Interviewer: We start from a nanobody with this sequence: EVQLVESGGGVVQPGGSLRLSCAASGFSIKRALLSWVRQAPGKGPEWVSYINHDESDKRYADSVKGRFTISRDNSKNTLYLQMNSLRPEDTALYYCAKPKVYGGGLVFNLSSQGTLVTVSS

Its target is an Immunity protein 40 domain-containing protein from Bacteroidales: MKKYYSLMELGIDAYAFPKQQALIIISKLKEKYVPILGGDVYCLNNRLITDSYDSWYCNLEAGETQQHFVERSCLVAKKYIENYPENDIVKKLFSIVTETDIFKYIE

Backbone model:
Amino acid sequence: MKKYYSLMELGIDAYAFPKQQALIIISKLKEKYVPILGGDVYCLNNRLITDSYDSWYCNLEAGETQQHFVERSCLVAKKYIENYPENDIVKKLFSIVTETDIFKYIE
Amino acid sequence: EVQLVESGGGVVQPGGSLRLSCAASGFSIKRALLSWVRQAPGKGPEWVSYINHDESDKRYADSVKGRFTISRDNSKNTLYLQMNSLRPEDTALYYCAKPKVYGGGLVFNLSSQGTLVTVSS
Repeated sequence: MKKYYSLMELGIDAYAFPKQQALIIISKLKEKYVPILGGDVYCLNNRLITDSYDSWYCNLEAGETQQHFVERSCLVAKKYIENYPENDIVKKLFSIVTETDIFKYIE
Repeated sequence: EVQLVESGGGVVQPGGSLRLSCAASGFSIKRALLSWVRQAPGKGPEWVSYINHDESDKRYADSVKGRFTISRDNSKNTLYLQMNSLRPEDTALYYCAKPKVYGGGLVFNLSSQGTLVTVSS
């Protein structure tokens, strides 16, 4: 599998990642104090990418510090992705949404 | 076929209650973010509420906070909106939607057709 996939065939100017690569990206975002606002899940069957209609959100809580929000939002994303079921035939891809472009964290 | 189908709309007096249902078919709601949206006559759409995949986060527009309750029943693959203490300004077409997190949640990759709620004396 590739480390990332373009979503442009779905009209989305973004990338999606297999589970293991998504977890690496989350670790890098946490290290750089970048909160994760949520993400969308896609299916990869052979070479075709389709929407799974699954997503998660993480919003700032009242009175929450930015540092705590970064830690909590990265943990929420990590748990959602780690526990997401997949099989050898239909793989899952995860997009990760932040306020800033995450491309500089992929490398 | 992937779709959302809502029900439970109708005419009710001010102070009354209604419960809306939104049944999903063709996909499981178990891991989905789900929303209710309303559109009053001659106005643009207004977000009402969302519920996270595991019910850990439920949020409401200020205009409905304390009166409306969003819930989900994953075993029935259904989303609900309990509307209490209804007011004439709650009159709108109500529909459920699956927002996409990309684009700030204002882009829906799936929505229902809508059920009319009319609050009048």

How does the nanobody sit?

Designer: Its CDR3 loop lies across the target's strand residues G38 to D40 and the loop around I12. CDR1 meets target D54, S55 and the helix bearing Y80, while CDR2 lies by target Y57 and N59. Numbering is sequential along each chain. The structures, like every gain, loss or tie, are computed estimates rather than measurements.

Interviewer: With that design as the parent, what does G105R do in the binder's CDR3?

Designer: It ranks about the same. Glycine only grazes target Y57, and arginine merely brushes Y57 and N59. Binder R59 gains a hydrogen bond to the target's N59 backbone, but contacts with target Y53, S55 and I12 are lost elsewhere.

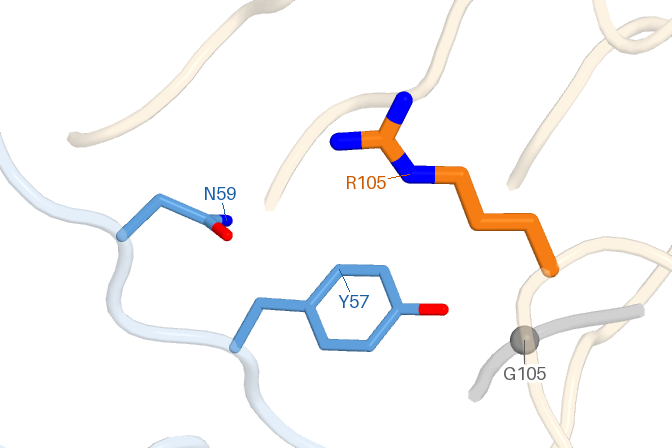
G105R beside target Y57 and N59, with the old residue gray, the new one orange and the target's residues blue. These views use one predicted model apiece and draw its polar contacts as dashes; the text goes by what most predictions agree on, which may be fewer bonds.

Interviewer: And D57H, in CDR2?

Designer: That design ranks worse. The aspartate only skims target N59, and the histidine variant cannot be placed reliably, so the contacts don't explain the drop.

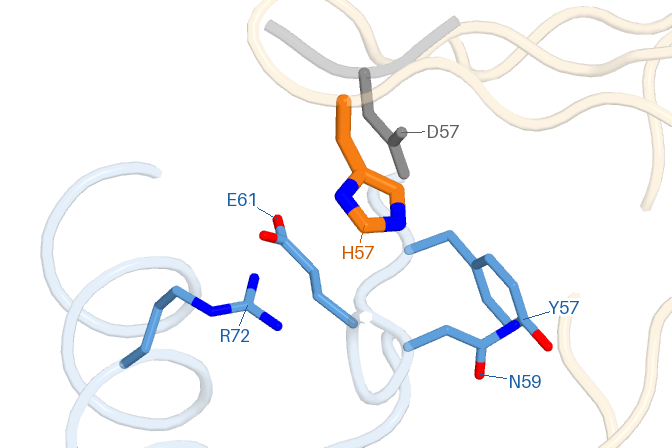
D57H with target Y57, N59, E61 and R72.

Interviewer: What about removing a CDR1 side chain with R31G?

Designer: The ranking holds level. Arginine's packing against target D54, Y80, Y84 and P85 disappears, along with a hydrogen bond to Y80, while the backbone bond to target S55 survives. The arginine apparently adds little overall, despite all it touches.

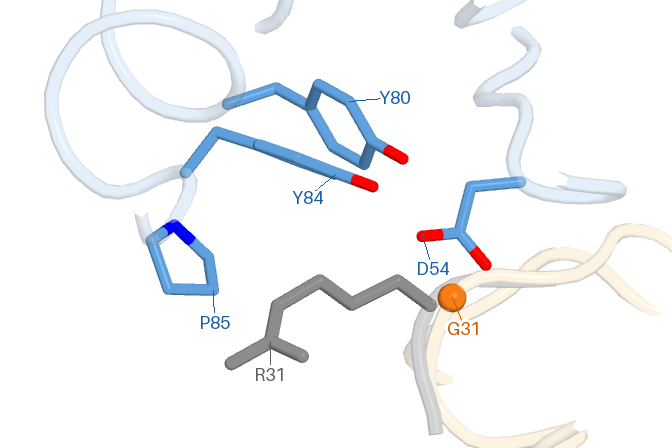
R31G with target D54, Y80, Y84 and P85.

Interviewer: How does V101L fare in CDR3?

Designer: It is expected to hurt. Valine rests on target G38, G39, D40, Y57 and V97, and its backbone hydrogen-bonds to D40. Leucine leaves the pose uncertain. It branches farther from the backbone and may fit that strand surface less well.

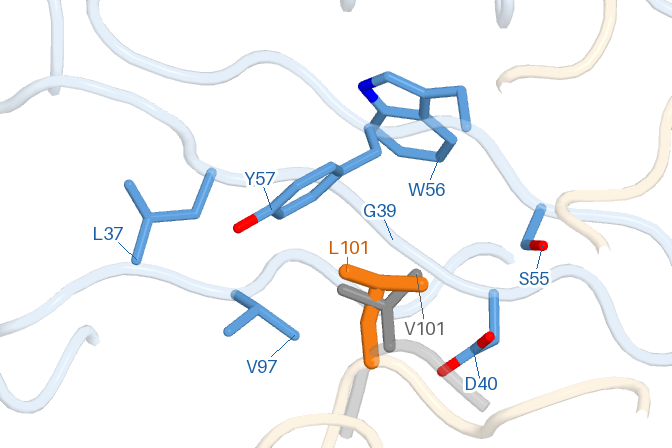
V101L with target G39, D40, Y57 and V97.

Interviewer: And Y50W, at the edge of CDR2?

Designer: There is no real change. Both rings lie against target Y57, but tryptophan lacks tyrosine's hydrogen bond to target N59, which suggests that bond is dispensable.

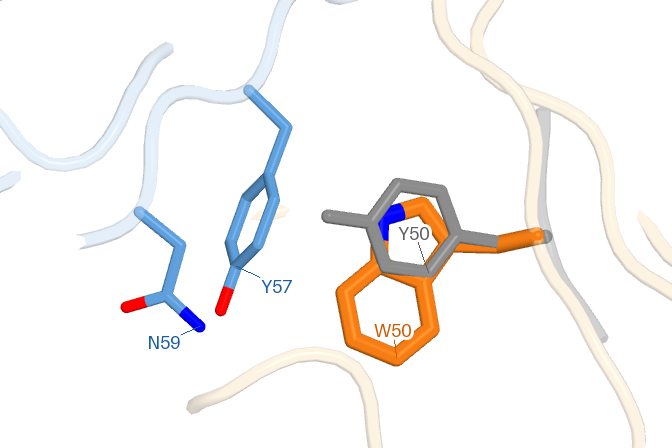
Y50W beside target Y57 and N59.

Interviewer: What does tryptophan do in CDR3, as V101W?

Designer: It ties with the parent. Tryptophan keeps valine's contacts, reaches target L37 and hydrogen-bonds to the target's W56 backbone. Losses elsewhere may offset that: binder Y102 gives up target A14 and its bond to D40, and binder Y50 its bond to target N59.

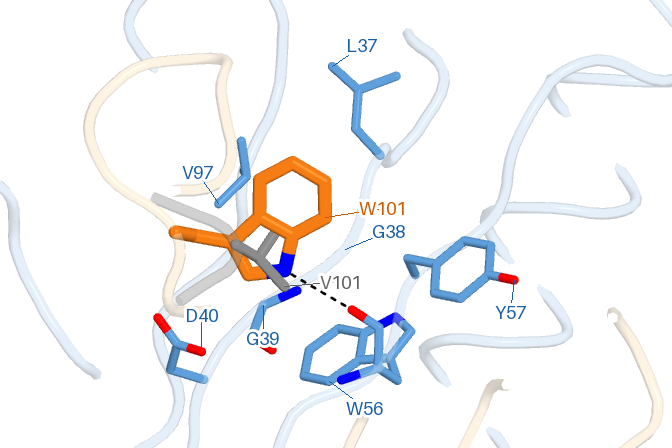
V101W with target L37 to D40, W56, Y57 and V97.

Interviewer: And a smaller ring, V101H?

Designer: This one ranks worse, with no dependable pose to compare against valine's. Since tryptophan is tolerated, size alone cannot be the reason. Histidine may be too polar for the patch around target G39 and V97.

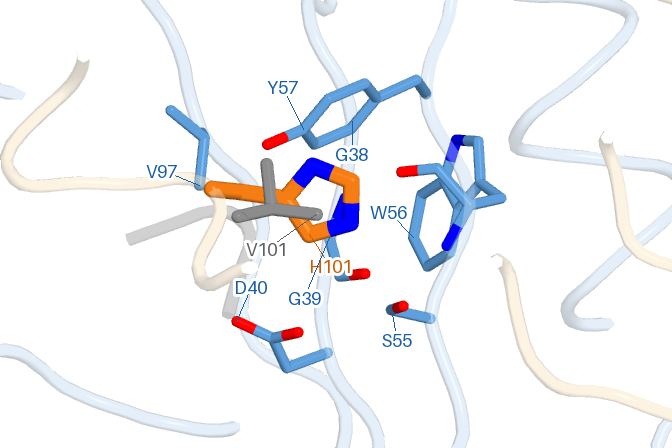
V101H with target G38, G39, D40, Y57 and V97.

Interviewer: What happens when L33E puts a charge in CDR1?

Designer: The effect is neutral. Leucine lies against target S55 and Y57, and glutamate against W56 and Y57, while binder D57 gains a hydrogen bond to target N59. Glutamate's carbon stem may stand in for some of leucine's packing.

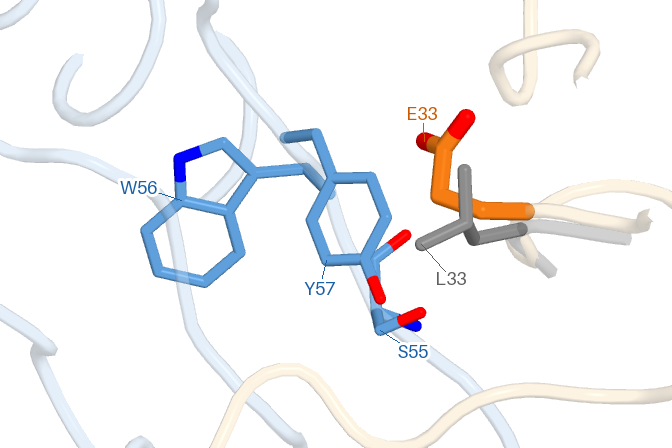
L33E beside target S55, W56 and Y57.

Interviewer: And S28P, in the same loop?

Designer: It ranks alongside the parent. Serine and proline both sit at the fringe, scarcely reaching target D54. The parent is still the starting design.

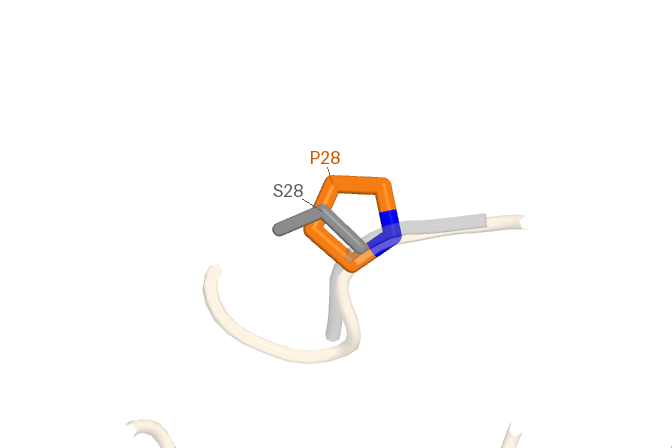
S28P, with no target residue close enough to draw.

Interviewer: How about R31F?

Designer: It ranks better and becomes the parent. Phenylalanine covers target D54, Y80, Y84 and P85, as arginine does, and adds N83. A ring probably suits this surface of tyrosines and proline better than a flexible, charged chain. The gain comes although binder positions 31 and 98 lose hydrogen bonds to target S55, and binder F27 leaves target Y53.

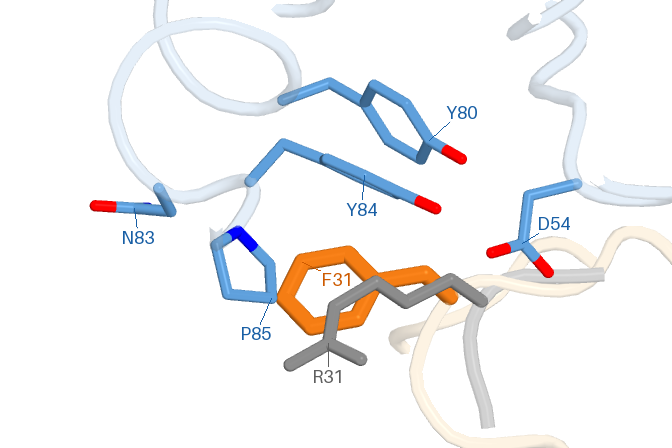
R31F with target D54, Y80, N83, Y84 and P85.

Interviewer: With F31 in place, what does K100H do in CDR3?

Designer: It makes little difference. Like lysine, histidine contacts target I12 and hydrogen-bonds to Y42. It trades the salt bridge to target D51 for packing against D40, so that charge pair seems unnecessary.

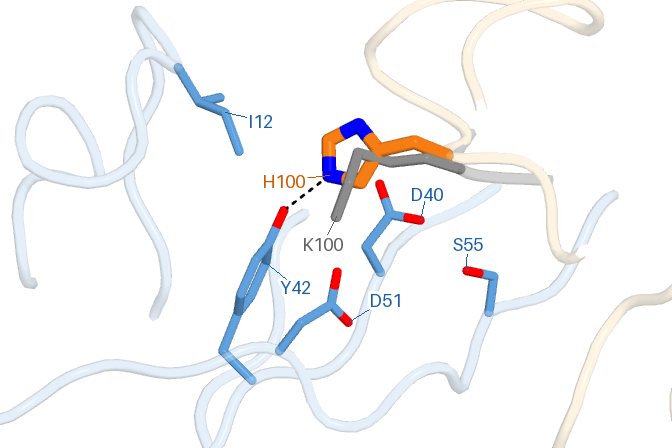
K100H with target I12, D40, Y42 and D51.

Interviewer: And N52F, in CDR2?

Designer: That is expected to hurt badly. Asparagine hydrogen-bonds to the backbone of target Y57, and with phenylalanine no trustworthy pose emerges. The ring cannot make that bond and may be too bulky so near the strand.

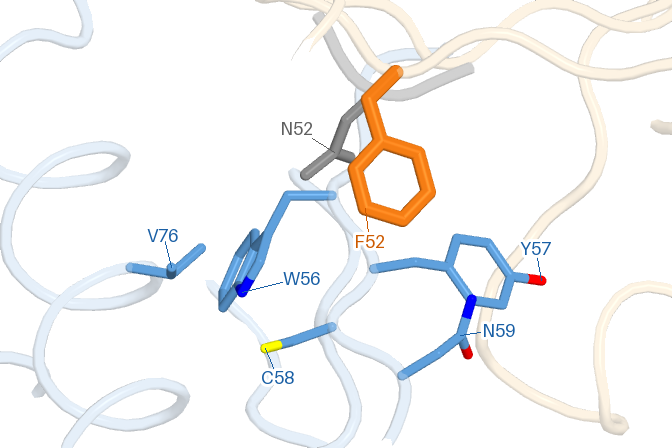
N52F with target W56, Y57, C58 and N59.

Interviewer: What about phenylalanine in CDR1, as L33F?

Designer: The design ranks worse. In this parent, leucine fits against target S55, W56 and Y57. Phenylalanine keeps the backbone bond to S55 but packs only against Y57, perhaps because a rigid ring follows the strand poorly. Binder F31 and K98 gain bonds to target S55 without making up the difference.

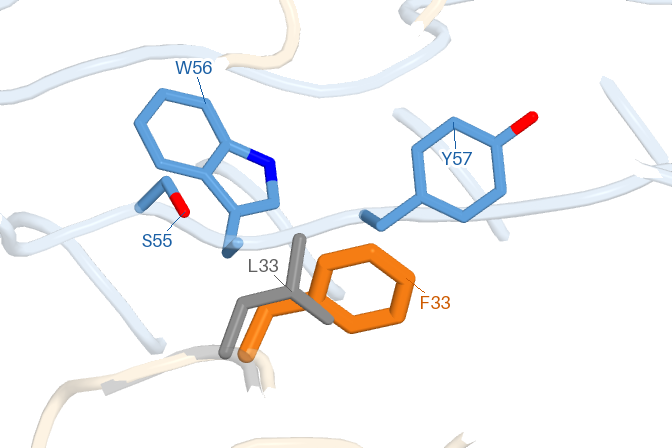
L33F beside target S55, W56 and Y57.

Interviewer: How does Y102V compare, in CDR3?

Designer: It comes out even. Tyrosine contacts target I12 and A14 and hydrogen-bonds to the D13 backbone, whereas valine contacts I12 and V97. Both keep the backbone bond to target D40, which, with the I12 contact, may be enough.

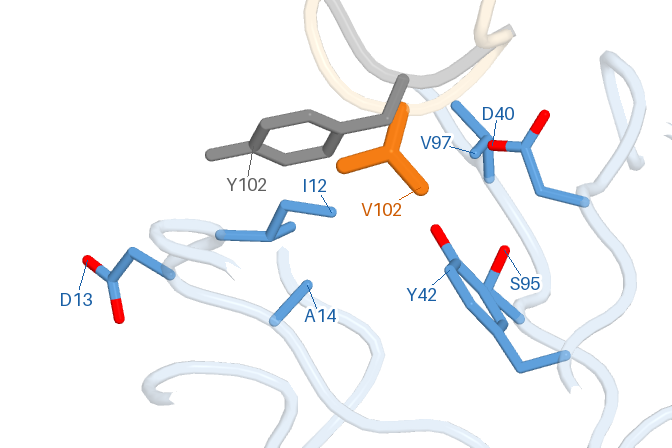
Y102V with target I12, D13, A14, D40 and V97.

Interviewer: And K100M?

Designer: This mutation is expected to help, and it is carried forward with F31. Lysine's bond to target Y42 and salt bridge to D51 go, and methionine only brushes those residues, I12 and D40, so its own contacts don't explain the gain. It may avoid the cost of partly burying a charge, or let neighbours settle: binder F27 now meets target Y53, binder K98 meets target D54, and binder F31 bonds to the target's S55 backbone.

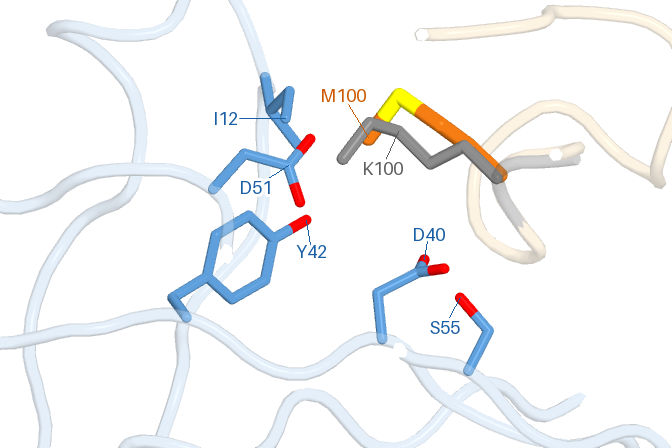
K100M with target I12, D40, Y42 and D51.

Interviewer: On that parent, what does L33G do?

Designer: It ranks far worse. The backbone bond to target S55 remains, but the packing against S55 and Y57 vanishes. Binder A32 also loses a backbone bond to target D54, though binder D57 gains a bond to target N59. Glycine probably leaves a gap and loosens the loop.

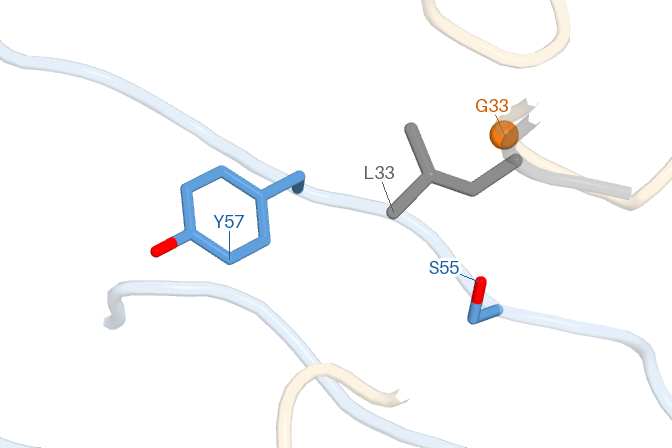
L33G beside target S55 and Y57.

Interviewer: What about G105L, in CDR3?

Designer: Leucine ranks better and joins F31 and M100 in the parent. It settles against target Y57, which glycine hardly reaches, and binder R59 gains contact with target N59. A nonpolar side chain plausibly covers the tyrosine ring well. Arginine only brushes that ring, although on a different parent.

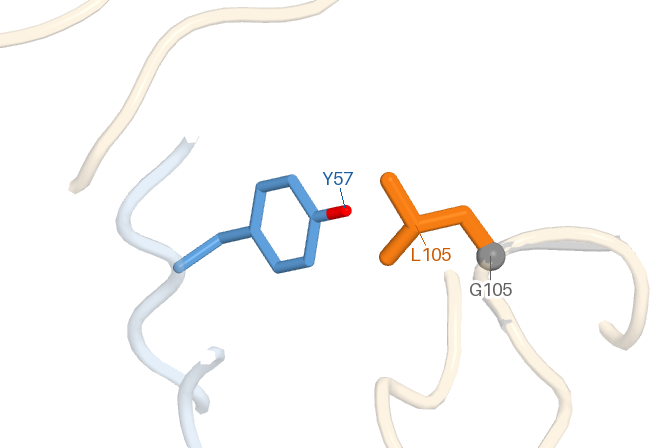
G105L beside target Y57.

Interviewer: And A32Y, in CDR1?

Designer: It is expected to hurt a great deal. Alanine sits just within reach of target Y53, D54 and S55, and the tyrosine design has no reliable placement. There may be no room for a ring without displacing the loop.

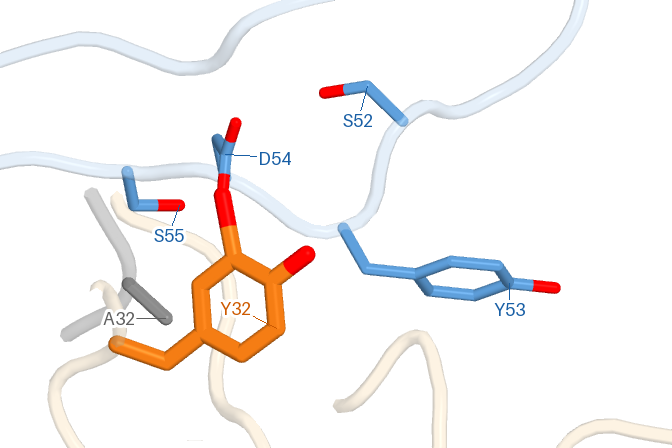
A32Y with target S52, Y53, D54 and S55.

Interviewer: How does K98T fare, at the base of CDR3?

Designer: It ranks much worse. Lysine lies along target Y53 and D54 and hydrogen-bonds to S55. Threonine is probably too short to do the same, though its pose is too uncertain to confirm that.

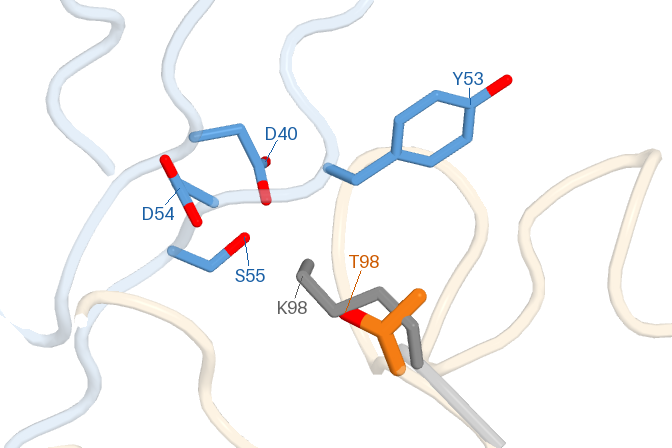
K98T laid onto the parent's pose, with target D40, Y53, D54 and S55.

Interviewer: Which design ranks best overall?

Designer: The one carrying R31F, K100M and G105L, which ranks far better than the start and has a confidently predicted interface: EVQLVESGGGVVQPGGSLRLSCAASGFSIKFALLSWVRQAPGKGPEWVSYINHDESDKRYADSVKGRFTISRDNSKNTLYLQMNSLRPEDTALYYCAKPMVYGGLLVFNLSSQGTLVTVSS

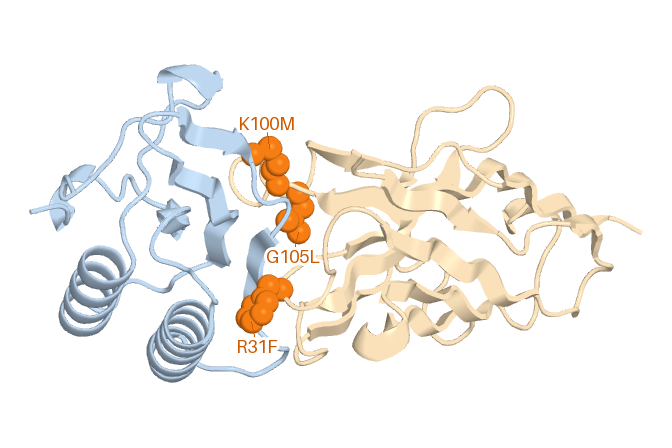
The whole final complex, with the target pale blue, the binder pale orange and the side chains that differ from the start as orange spheres.

Interviewer: So what does this target want from a binder?

Designer: The predictions favor an aromatic ring at binder position 31 against target Y80, Y84 and P85, leucine at 105 over target Y57, and methionine at 100 near target I12. These surround hydrogen bonds to the target's strands: the binder's L33 backbone and K98 to target S55, binder N52 to target Y57, and the backbone of binder 101 and 102 to target D40.

They also favor keeping the binder's small A32, polar N52, acidic D57 and long K98. Position 33 does best with a medium, flexible side chain such as leucine or glutamate, and 101 with valine or tryptophan, while 28, 50 and 102 each tolerate the substitution tried. The changes to avoid are large rings at 32 or 52, glycine at 33 and threonine at 98, and, less severely, phenylalanine at 33, histidine at 57, and leucine or histidine at 101.